The starting design is a nanobody modeled against a bacterial DUF2190 family protein. It lies across a patch of strands and loops, making most of its contacts through its third binding loop, CDR3. Nothing here comes from a lab: structures and outcomes alike are computed.

Target sequence: MASGPAKFVQEGGSIDYTPGADVLVGAVVVQADLIGITQAPIKAGQLGSIAVTGVFDFNKAVGAGSAIPAGTLTYWDAAAQNATKNAAAGANKLIGKAVKATVDADTIVRVRLQQ

Starting nanobody: QVQLQESGGGLVQAGGSLRLSCAASGSSYGFGLMGWYRQAPGKEREFVAGIQRNEGPFYADSVKGRFTISRDNAKNTVYLQMNSLKPEDTAVYYCAVRLPGVVLSGGGDLDRMDYWGQGTQVTVSS

Computed backbone of the complex, before any changes:
């Protein structure tokens, strides 16, 4: 493999995204192992962006055993549209780490994006 | 544009039942948490019941065993079946929803709802 220098393109806090269907603000976009958050609505076929860094509040499932301690690896359950500490053997993609402890009754968890 | 349309309120005798409905529209991706809140005269609005897309339901202690929340995801409609009603249940009842994905509103956990209905009056006579 010939060696070549990597070229800086941008800081990378957000990246380009063109959705195949209309997306709302605050949507969690999954591109294989990459998680991004829309910060504005984007119409189908139009160039927009998704945030790939930052701290966001995610919907969290309630119930016994659902508490997510601070610092815990936190995953996105796309079917339920909830954050969870359960990786589901890779079916749930990594969001990052919870920055504040939650209890079972909490419906929100704060997570720093880290992939 | 997201719109919430509540129905089913009214006057009922103590021990009676009512069923509230709230049809949500304006999101082709549906909604996340949907819930019911109430505000009695001279009191702050309080959480009554919530239901998540695939999880829940959950209830305020004051209504457990008497109220049942359910949802129809195909219709984006949330229901509150209120049984064994008491005069203390007299209030304006509000439907509220979150968009799916991240939570954009501020405040405390259950106060962080993205859209609120106009309210429907429930009056329980003794």
């Amino acid at each position: 493999m010939a060696s070549g220098p990597a070229k800086f393109v941008q800081e990378g806090g957000s990246i380009d995204y063109t959705p195949g269907a209309d997306v709302l603000v605050g949507a969690v976009v999954v591109q294989a192992d990459l998680i991004g958050i829309t910060q504005a609505p984007i119409k189908a076929g139009q160039l927009g962006s998704i945030a790939v860094t930052g701290v966001f509040d995610f919907n969290k499932a309630v119930g016994a055993g659902s508490a997510i301690p601070a610092g815990t690896l936190t995953y996105w359950d796309a079917a339920a549209q909830n954050a969870t500490k359960n990786a589901a053997a890779g079916a749930n993609k990594l969001i990052g780490k919870a920055v504040k402890a939650t209890v079972d009754a909490d419906t929100i968890v704060r997570v720093r994006l880290q992939q | 544009q997201v719109q919430l349309q509540e129905s089913g309120g009214g006057l009922v005798q103590a021990g009676g039942s009512l069923r509230l409905s709230c049809a949500a529209s304006g999101s082709s991706y549906g909604f996340g948490l949907m819930g019911w809140y109430r505000q009695a005269p001279g009191k702050e609005r309080e959480f009554v019941a919530g239901i998540q897309r695939n999880e829940g339901p959950f209830y305020a202690d004051s209504v457990k065993g008497r109220f049942t929340i359910s949802r129809d995801n195909a219709k984006n409609t949330v229901y509150l079946q209120m049984n064994s009603l008491k005069p203390e249940d007299t209030a304006v009842y509000y439907c509220a929803v979150r968009l799916p994905g991240v939570v954009l509103s501020g405040g405390g956990d259950l106060d962080r709802m993205d859209y609120w209905g106009q309210g429907t009056q429930v009056t329980v006579s003794s």

Residues are numbered sequentially along each chain, without an antibody scheme. In CDR3, Val102 and Val103 form backbone hydrogen bonds with the target's Gly26 and Asp57, while Arg98, Asp109 and Arg112 gather around its Ile108. CDR2 lies along target residues 60–62 and 79–80, and Tyr29 of CDR1 meets the target's Asp22 and Leu24. Every substitution below is in the binder, and each step is built on, and compared with, the best design so far.

## Step 1: positions 27, 54 and 100

Changing Ser27 to Asn, Asn54 to Ser and Pro100 to Thr leaves the binder predicted to be about as sticky as before. Asn27 settles against the target's Leu24, and the Thr100 hydroxyl hydrogen-bonds to its Gln81. In CDR2, however, the shorter Ser54 loses the bond to the target's Ala79 backbone. Gains and losses may cancel, and the starting design stays.

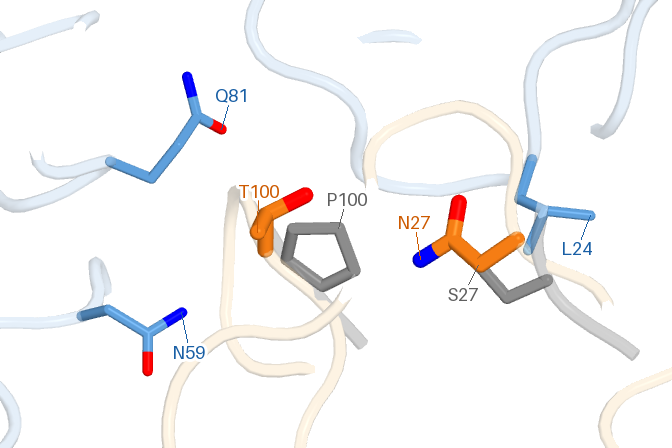
Pro100 to Thr and Ser27 to Asn near the target's Leu24, Asn59 and Gln81, with old side chains gray, new ones orange and target residues blue. Only one of the repeated predictions is pictured each time, with dashes for its possible hydrogen bonds; some don't hold up in repeat predictions, and the text doesn't count them.

## Step 2: positions 102, 109 and 112

Modeled next are Val102 to Asn, Asp109 to Asn and Arg112 to His, which appear to impair binding severely. No reliable pose emerges. Val102 had rested on the target's hydrophobic Ile37 and Phe58, a poor setting for an amide, and histidine is unlikely to replace Arg112's salt bridge to the target's Asp57. Any of the three could be responsible.

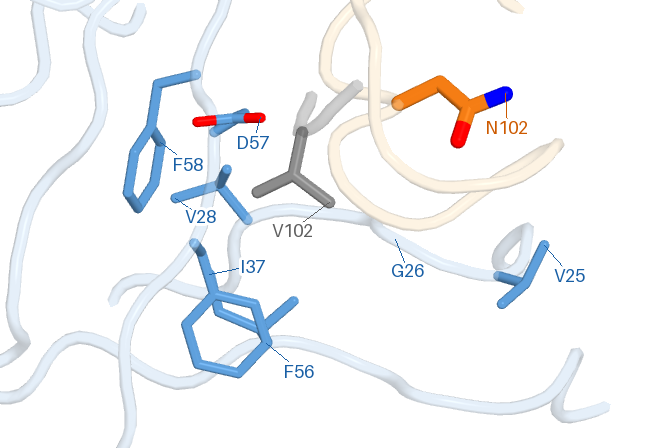
Val102 to Asn, with target residues including Gly26, Ile37, Phe56 and Phe58.

## Step 3: positions 29, 54 and 58

With Tyr29 to Asn, Asn54 to Asp and Phe58 to Tyr, predicted binding drops steeply. The model cannot place this binder with confidence. The changes remove a ring from the target's Leu24, put a charge by its Ala79 backbone, and add a hydroxyl where the binder's Phe58 met its Val62 and Thr107. Their effects cannot be separated.

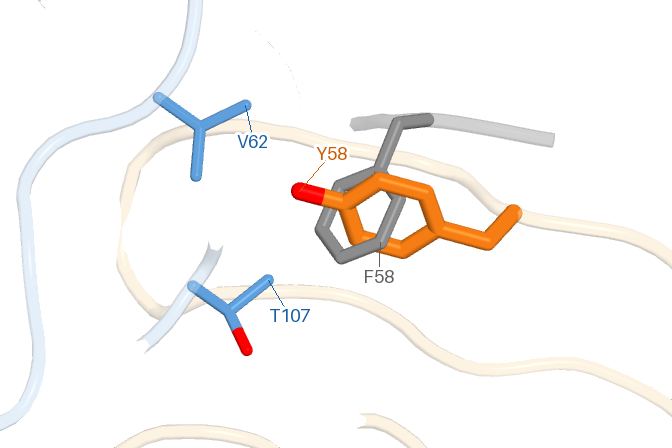
The binder's Phe58 to Tyr, beside the target's Val62 and Thr107.

## Step 4: positions 29, 99 and 104

Tyr29 to Asn, Leu99 to Lys and Leu104 to Phe make the modeled binder less sticky. Asn29 only grazes the target's Asp22–Leu24 loop, losing tyrosine's packing and hydrogen bond, which plausibly contributes. Lys99 stays peripheral, Phe104 adds contact with the target's Gly26, and the binder's Gln52 loses part of its hold.

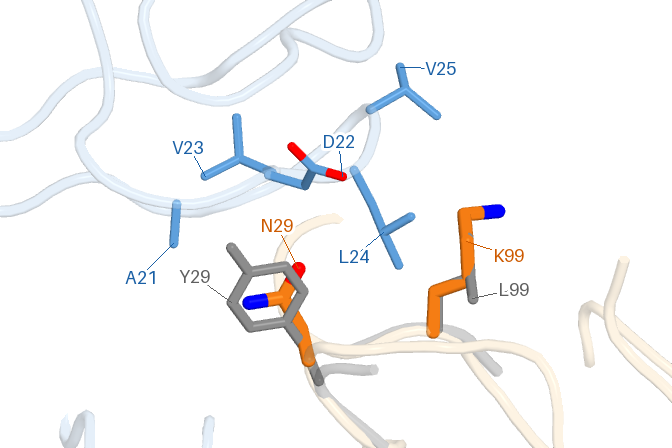
Tyr29 to Asn and Leu99 to Lys, along the target's Ala21 through Val25.

## Step 5: positions 58, 103 and 109

Phe58 to Val, Val103 to Thr and Asp109 to Gly together appear to weaken binding greatly. Without a trustworthy pose, only the old contacts offer clues. Valine offers the target's Val62 less surface, threonine brings polarity against its Ile108, and glycine has no side chain to bond with its Thr107.

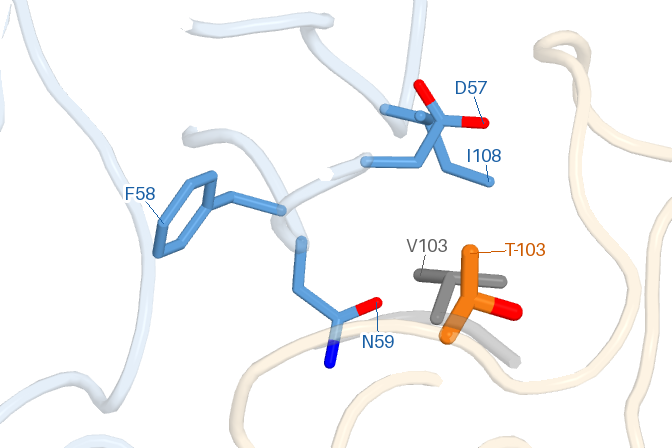
Val103 to Thr, among the target's Asp57, Phe58, Asn59 and Ile108.

## Step 6: position 98

Try Arg98 to Tyr alone, and binding falls sharply, per the model. No convincing complex forms. This CDR3 arginine had hydrogen-bonded to the target's Asn59 and to Thr107's side chain and backbone, while lying against Ile108. A rigid ring with one hydroxyl probably cannot replace a flexible side chain tipped with several donors.

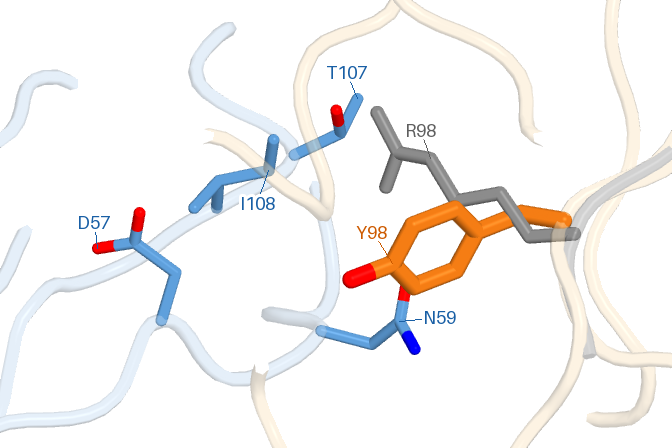
Arg98 to Tyr, laid onto the earlier pose near the target's Asp57, Asn59, Thr107 and Ile108.

## Step 7: positions 29, 110 and 112

Tyr29 to Ile, Leu110 to Trp and Arg112 to Lys render the binder far less sticky in the prediction. Trp110 gains packing on the target's Thr107, but Ile29 leaves its Asp22 and Leu24. Lys112 keeps the positive charge yet loses the salt bridge to the target's Asp57, suggesting that arginine's reach and shape matter for that contact.

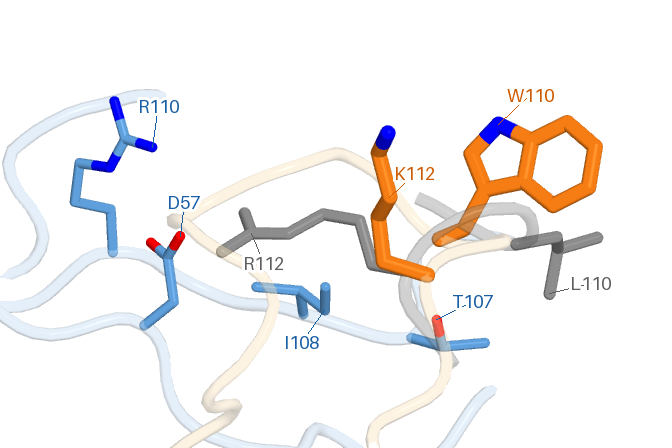
Arg112 to Lys and Leu110 to Trp, with the target's Asp57, Thr107, Ile108 and Arg110.

## Step 8: positions 52, 98 and 104

The model now takes Gln52 to Leu, Arg98 to Val and Leu104 to Val, and binding appears badly impaired. The pose is uncertain. Leucine cannot make Gln52's side-chain hydrogen bonds to the target's Lys60 and Val62 backbone. Given step 6, losing Arg98 might be enough by itself.

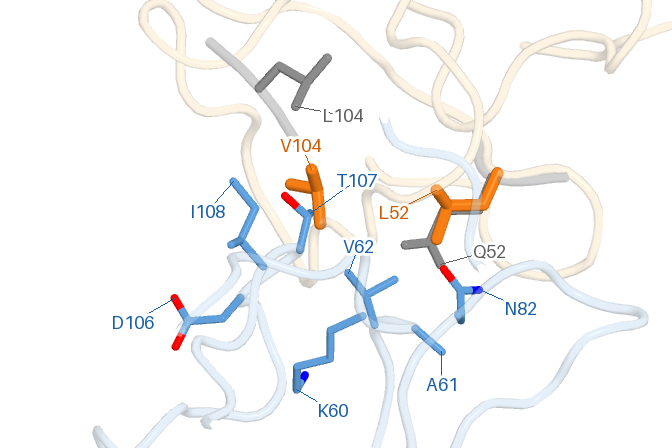
Gln52 to Leu and Leu104 to Val, laid onto the earlier pose, with target residues including Lys60, Val62 and Thr107.

## Step 9: positions 53, 100 and 104

After Arg53 to Ile, Pro100 to Ala and Leu104 to Phe, computed binding drops a long way. Local packing looks fine: Ile53 and Ala100 touch the target's Gln81, and Phe104 covers its Val25 and Gly26. Elsewhere, the binder's Tyr29 loses its hydrogen bond and Asp109 slips off the target's Ile108. These contacts hardly explain so large a fall.

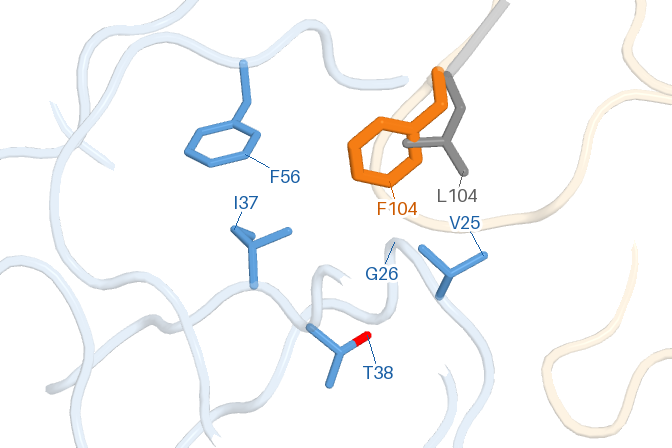
Leu104 to Phe, with target residues including Val25, Gly26 and Thr38.

## Step 10: positions 27, 29 and 102

Ser27 to Thr, Tyr29 to His and Val102 to Ile make the binder stickier, as modeled. Ile102 keeps the backbone bond to the target's Gly26 and the packing on its Ile37 and Phe58, and now reaches its Phe56 too. Filling this hydrophobic patch is a plausible, though not isolated, cause. His29 keeps a ring against the target's Asp22 and Leu24 without the hydrogen bond, while Thr27 makes no lasting contact. All three carry forward.

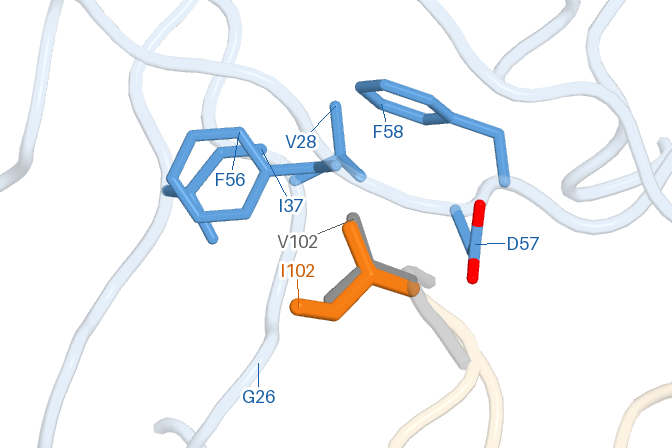
Val102 to Ile, among target residues including Gly26, Ile37, Phe56 and Phe58.

## Step 11: position 55

Glu55 to Gly, modeled alone, appears to enhance binding. This CDR2 glutamate touched the target's Ala61 and hydrogen-bonded to its Asn82, but also sat near its negatively charged Asp77. Glycine makes no steady contact, so the gain may come from relieved repulsion or a freer loop. The binder's Gln52 takes over the Asn82 bond, though CDR2 loses bonds to the target's Lys60 and Ala79. Gly55 is kept.

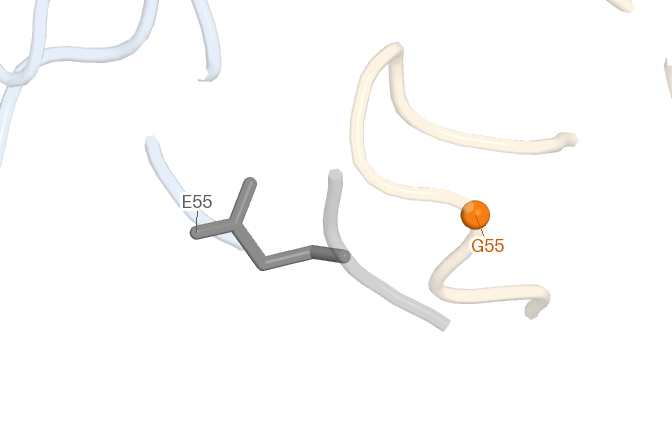
Glu55 to Gly, with the old binder laid onto the new pose and no target residue close enough to draw.

## Step 12: positions 52, 109 and 112

With Gln52 to Tyr, Asp109 to Glu and Arg112 to Tyr, binding falls heavily in the model. Tyr52 still finds a backbone partner, the target's Lys60. The longer Glu109, however, loses aspartate's hydrogen bonds to the target's Thr107 and Ile108, and Tyr112 abandons its Asp57. Those CDR3 losses seem the likelier cause, and the step 11 design stays.

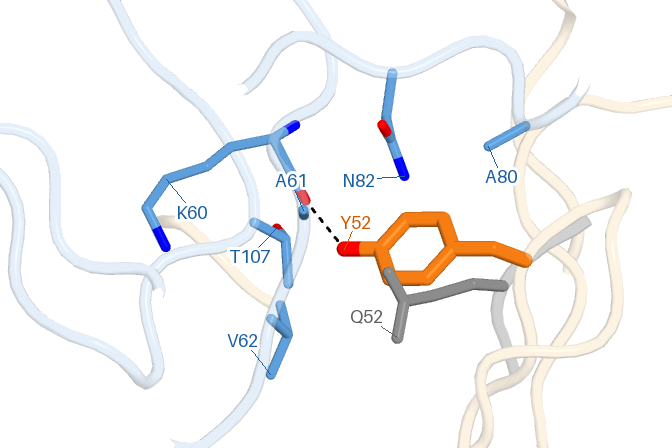
Gln52 to Tyr, with target residues including Lys60, Val62 and Asn82.

## Step 13: positions 56, 99 and 106

Gly56 to Val, Leu99 to Gln and Gly106 to Arg yield a binder predicted to be stickier. The contacts say little about why. Val56 brushes the target's Val62, Gln99 skims its Leu24, Val25 and Asn59, and Arg106 has no steady partner. The binder's Gln52 trades the target's Asn82 for the Lys60 backbone. All three substitutions are kept.

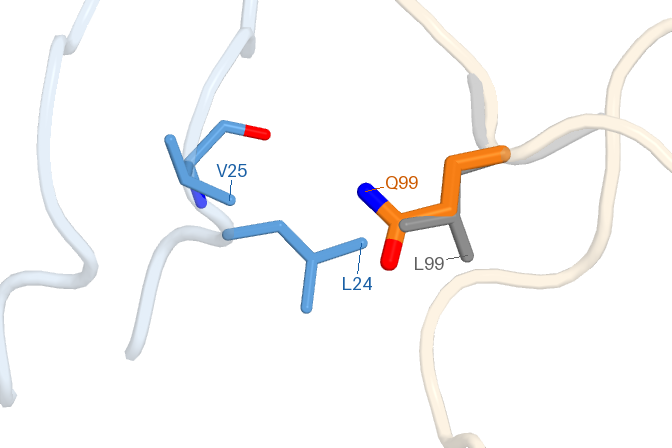
Leu99 to Gln, near the target's Leu24 and Val25.

## Step 14: position 104

The lone substitution Leu104 to Trp appears to impair binding. Tryptophan packs on the target's Val25 and Gly26, which leucine only skimmed, so more contact is not automatically better. The bulk may shift CDR3: the binder's Asp109 gains a bond to the target's Thr107 but also approaches its like-charged Asp106. Leu104 stays.

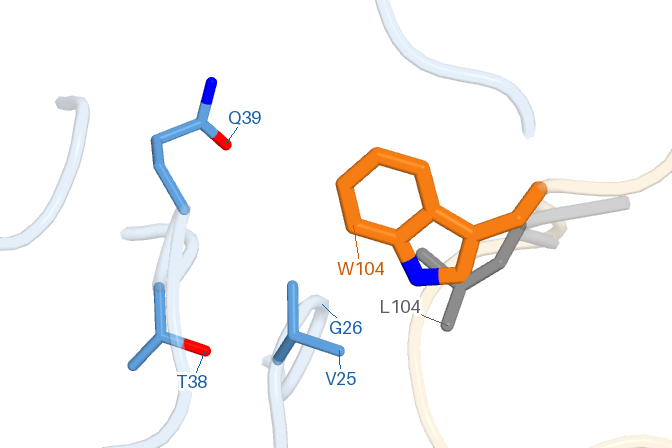
Leu104 to Trp, beside the target's Val25, Gly26, Thr38 and Gln39.

## Step 15: positions 56, 98 and 104

Try Val56 to Ala, Arg98 to Phe and Leu104 to Ile, and predicted binding plunges. No dependable pose remains. Positions 56 and 104 touched the target only lightly, so suspicion falls on Phe98, which cannot make arginine's hydrogen bonds to the target's Asn59 and Thr107.

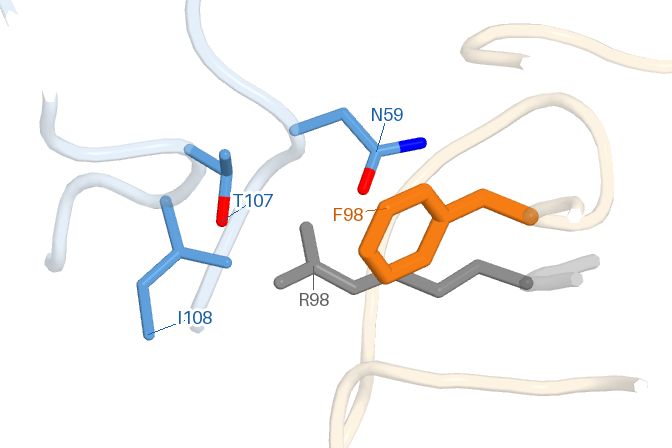
Arg98 to Phe, with the target's Asn59, Thr107 and Ile108.

## What this target wants

The best design overall comes from step 13 and carries Thr27, His29, Gly55, Val56, Gln99, Ile102 and Arg106. Its modeled interface is confident, and it is predicted to bind far better than the start.

Final nanobody: QVQLQESGGGLVQAGGSLRLSCAASGTSHGFGLMGWYRQAPGKEREFVAGIQRNGVPFYADSVKGRFTISRDNAKNTVYLQMNSLKPEDTAVYYCAVRQPGIVLSRGGDLDRMDYWGQGTQVTVSS

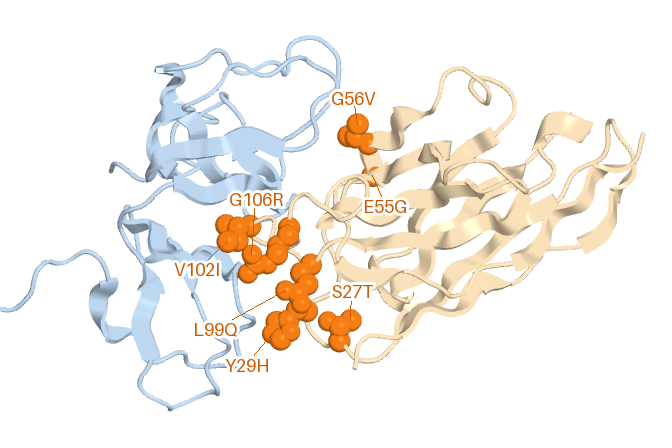
The final complex, with the target pale blue, the binder pale orange and side chains that differ from the start as orange spheres.

The predictions favor a CDR3 that pairs its backbone with the target's Gly26 and Asp57 and presents hydrophobic side chains at 102 and 103, with Ile102 reaching the target's Ile37, Phe56 and Phe58. They favor arginine at 98, bonding to the target's Asn59 and Thr107, and at 112, pairing with its Asp57. The evidence for Arg98 is firmer, since it was changed alone.

Around that core, the favored binder has a ring at 29 against the target's Leu24, Gln52 bonding to its Lys60 and Val62 backbone, and Phe58 on its Val62 and Thr107. Asp109 is worth keeping cautiously: every variant replacing it fared badly, but it was never changed alone and is not among the final design's main contacts.

The predictions argue against replacing either arginine, against glutamate at 55 near the target's Asp77, and against tryptophan at 104, even though it adds contact.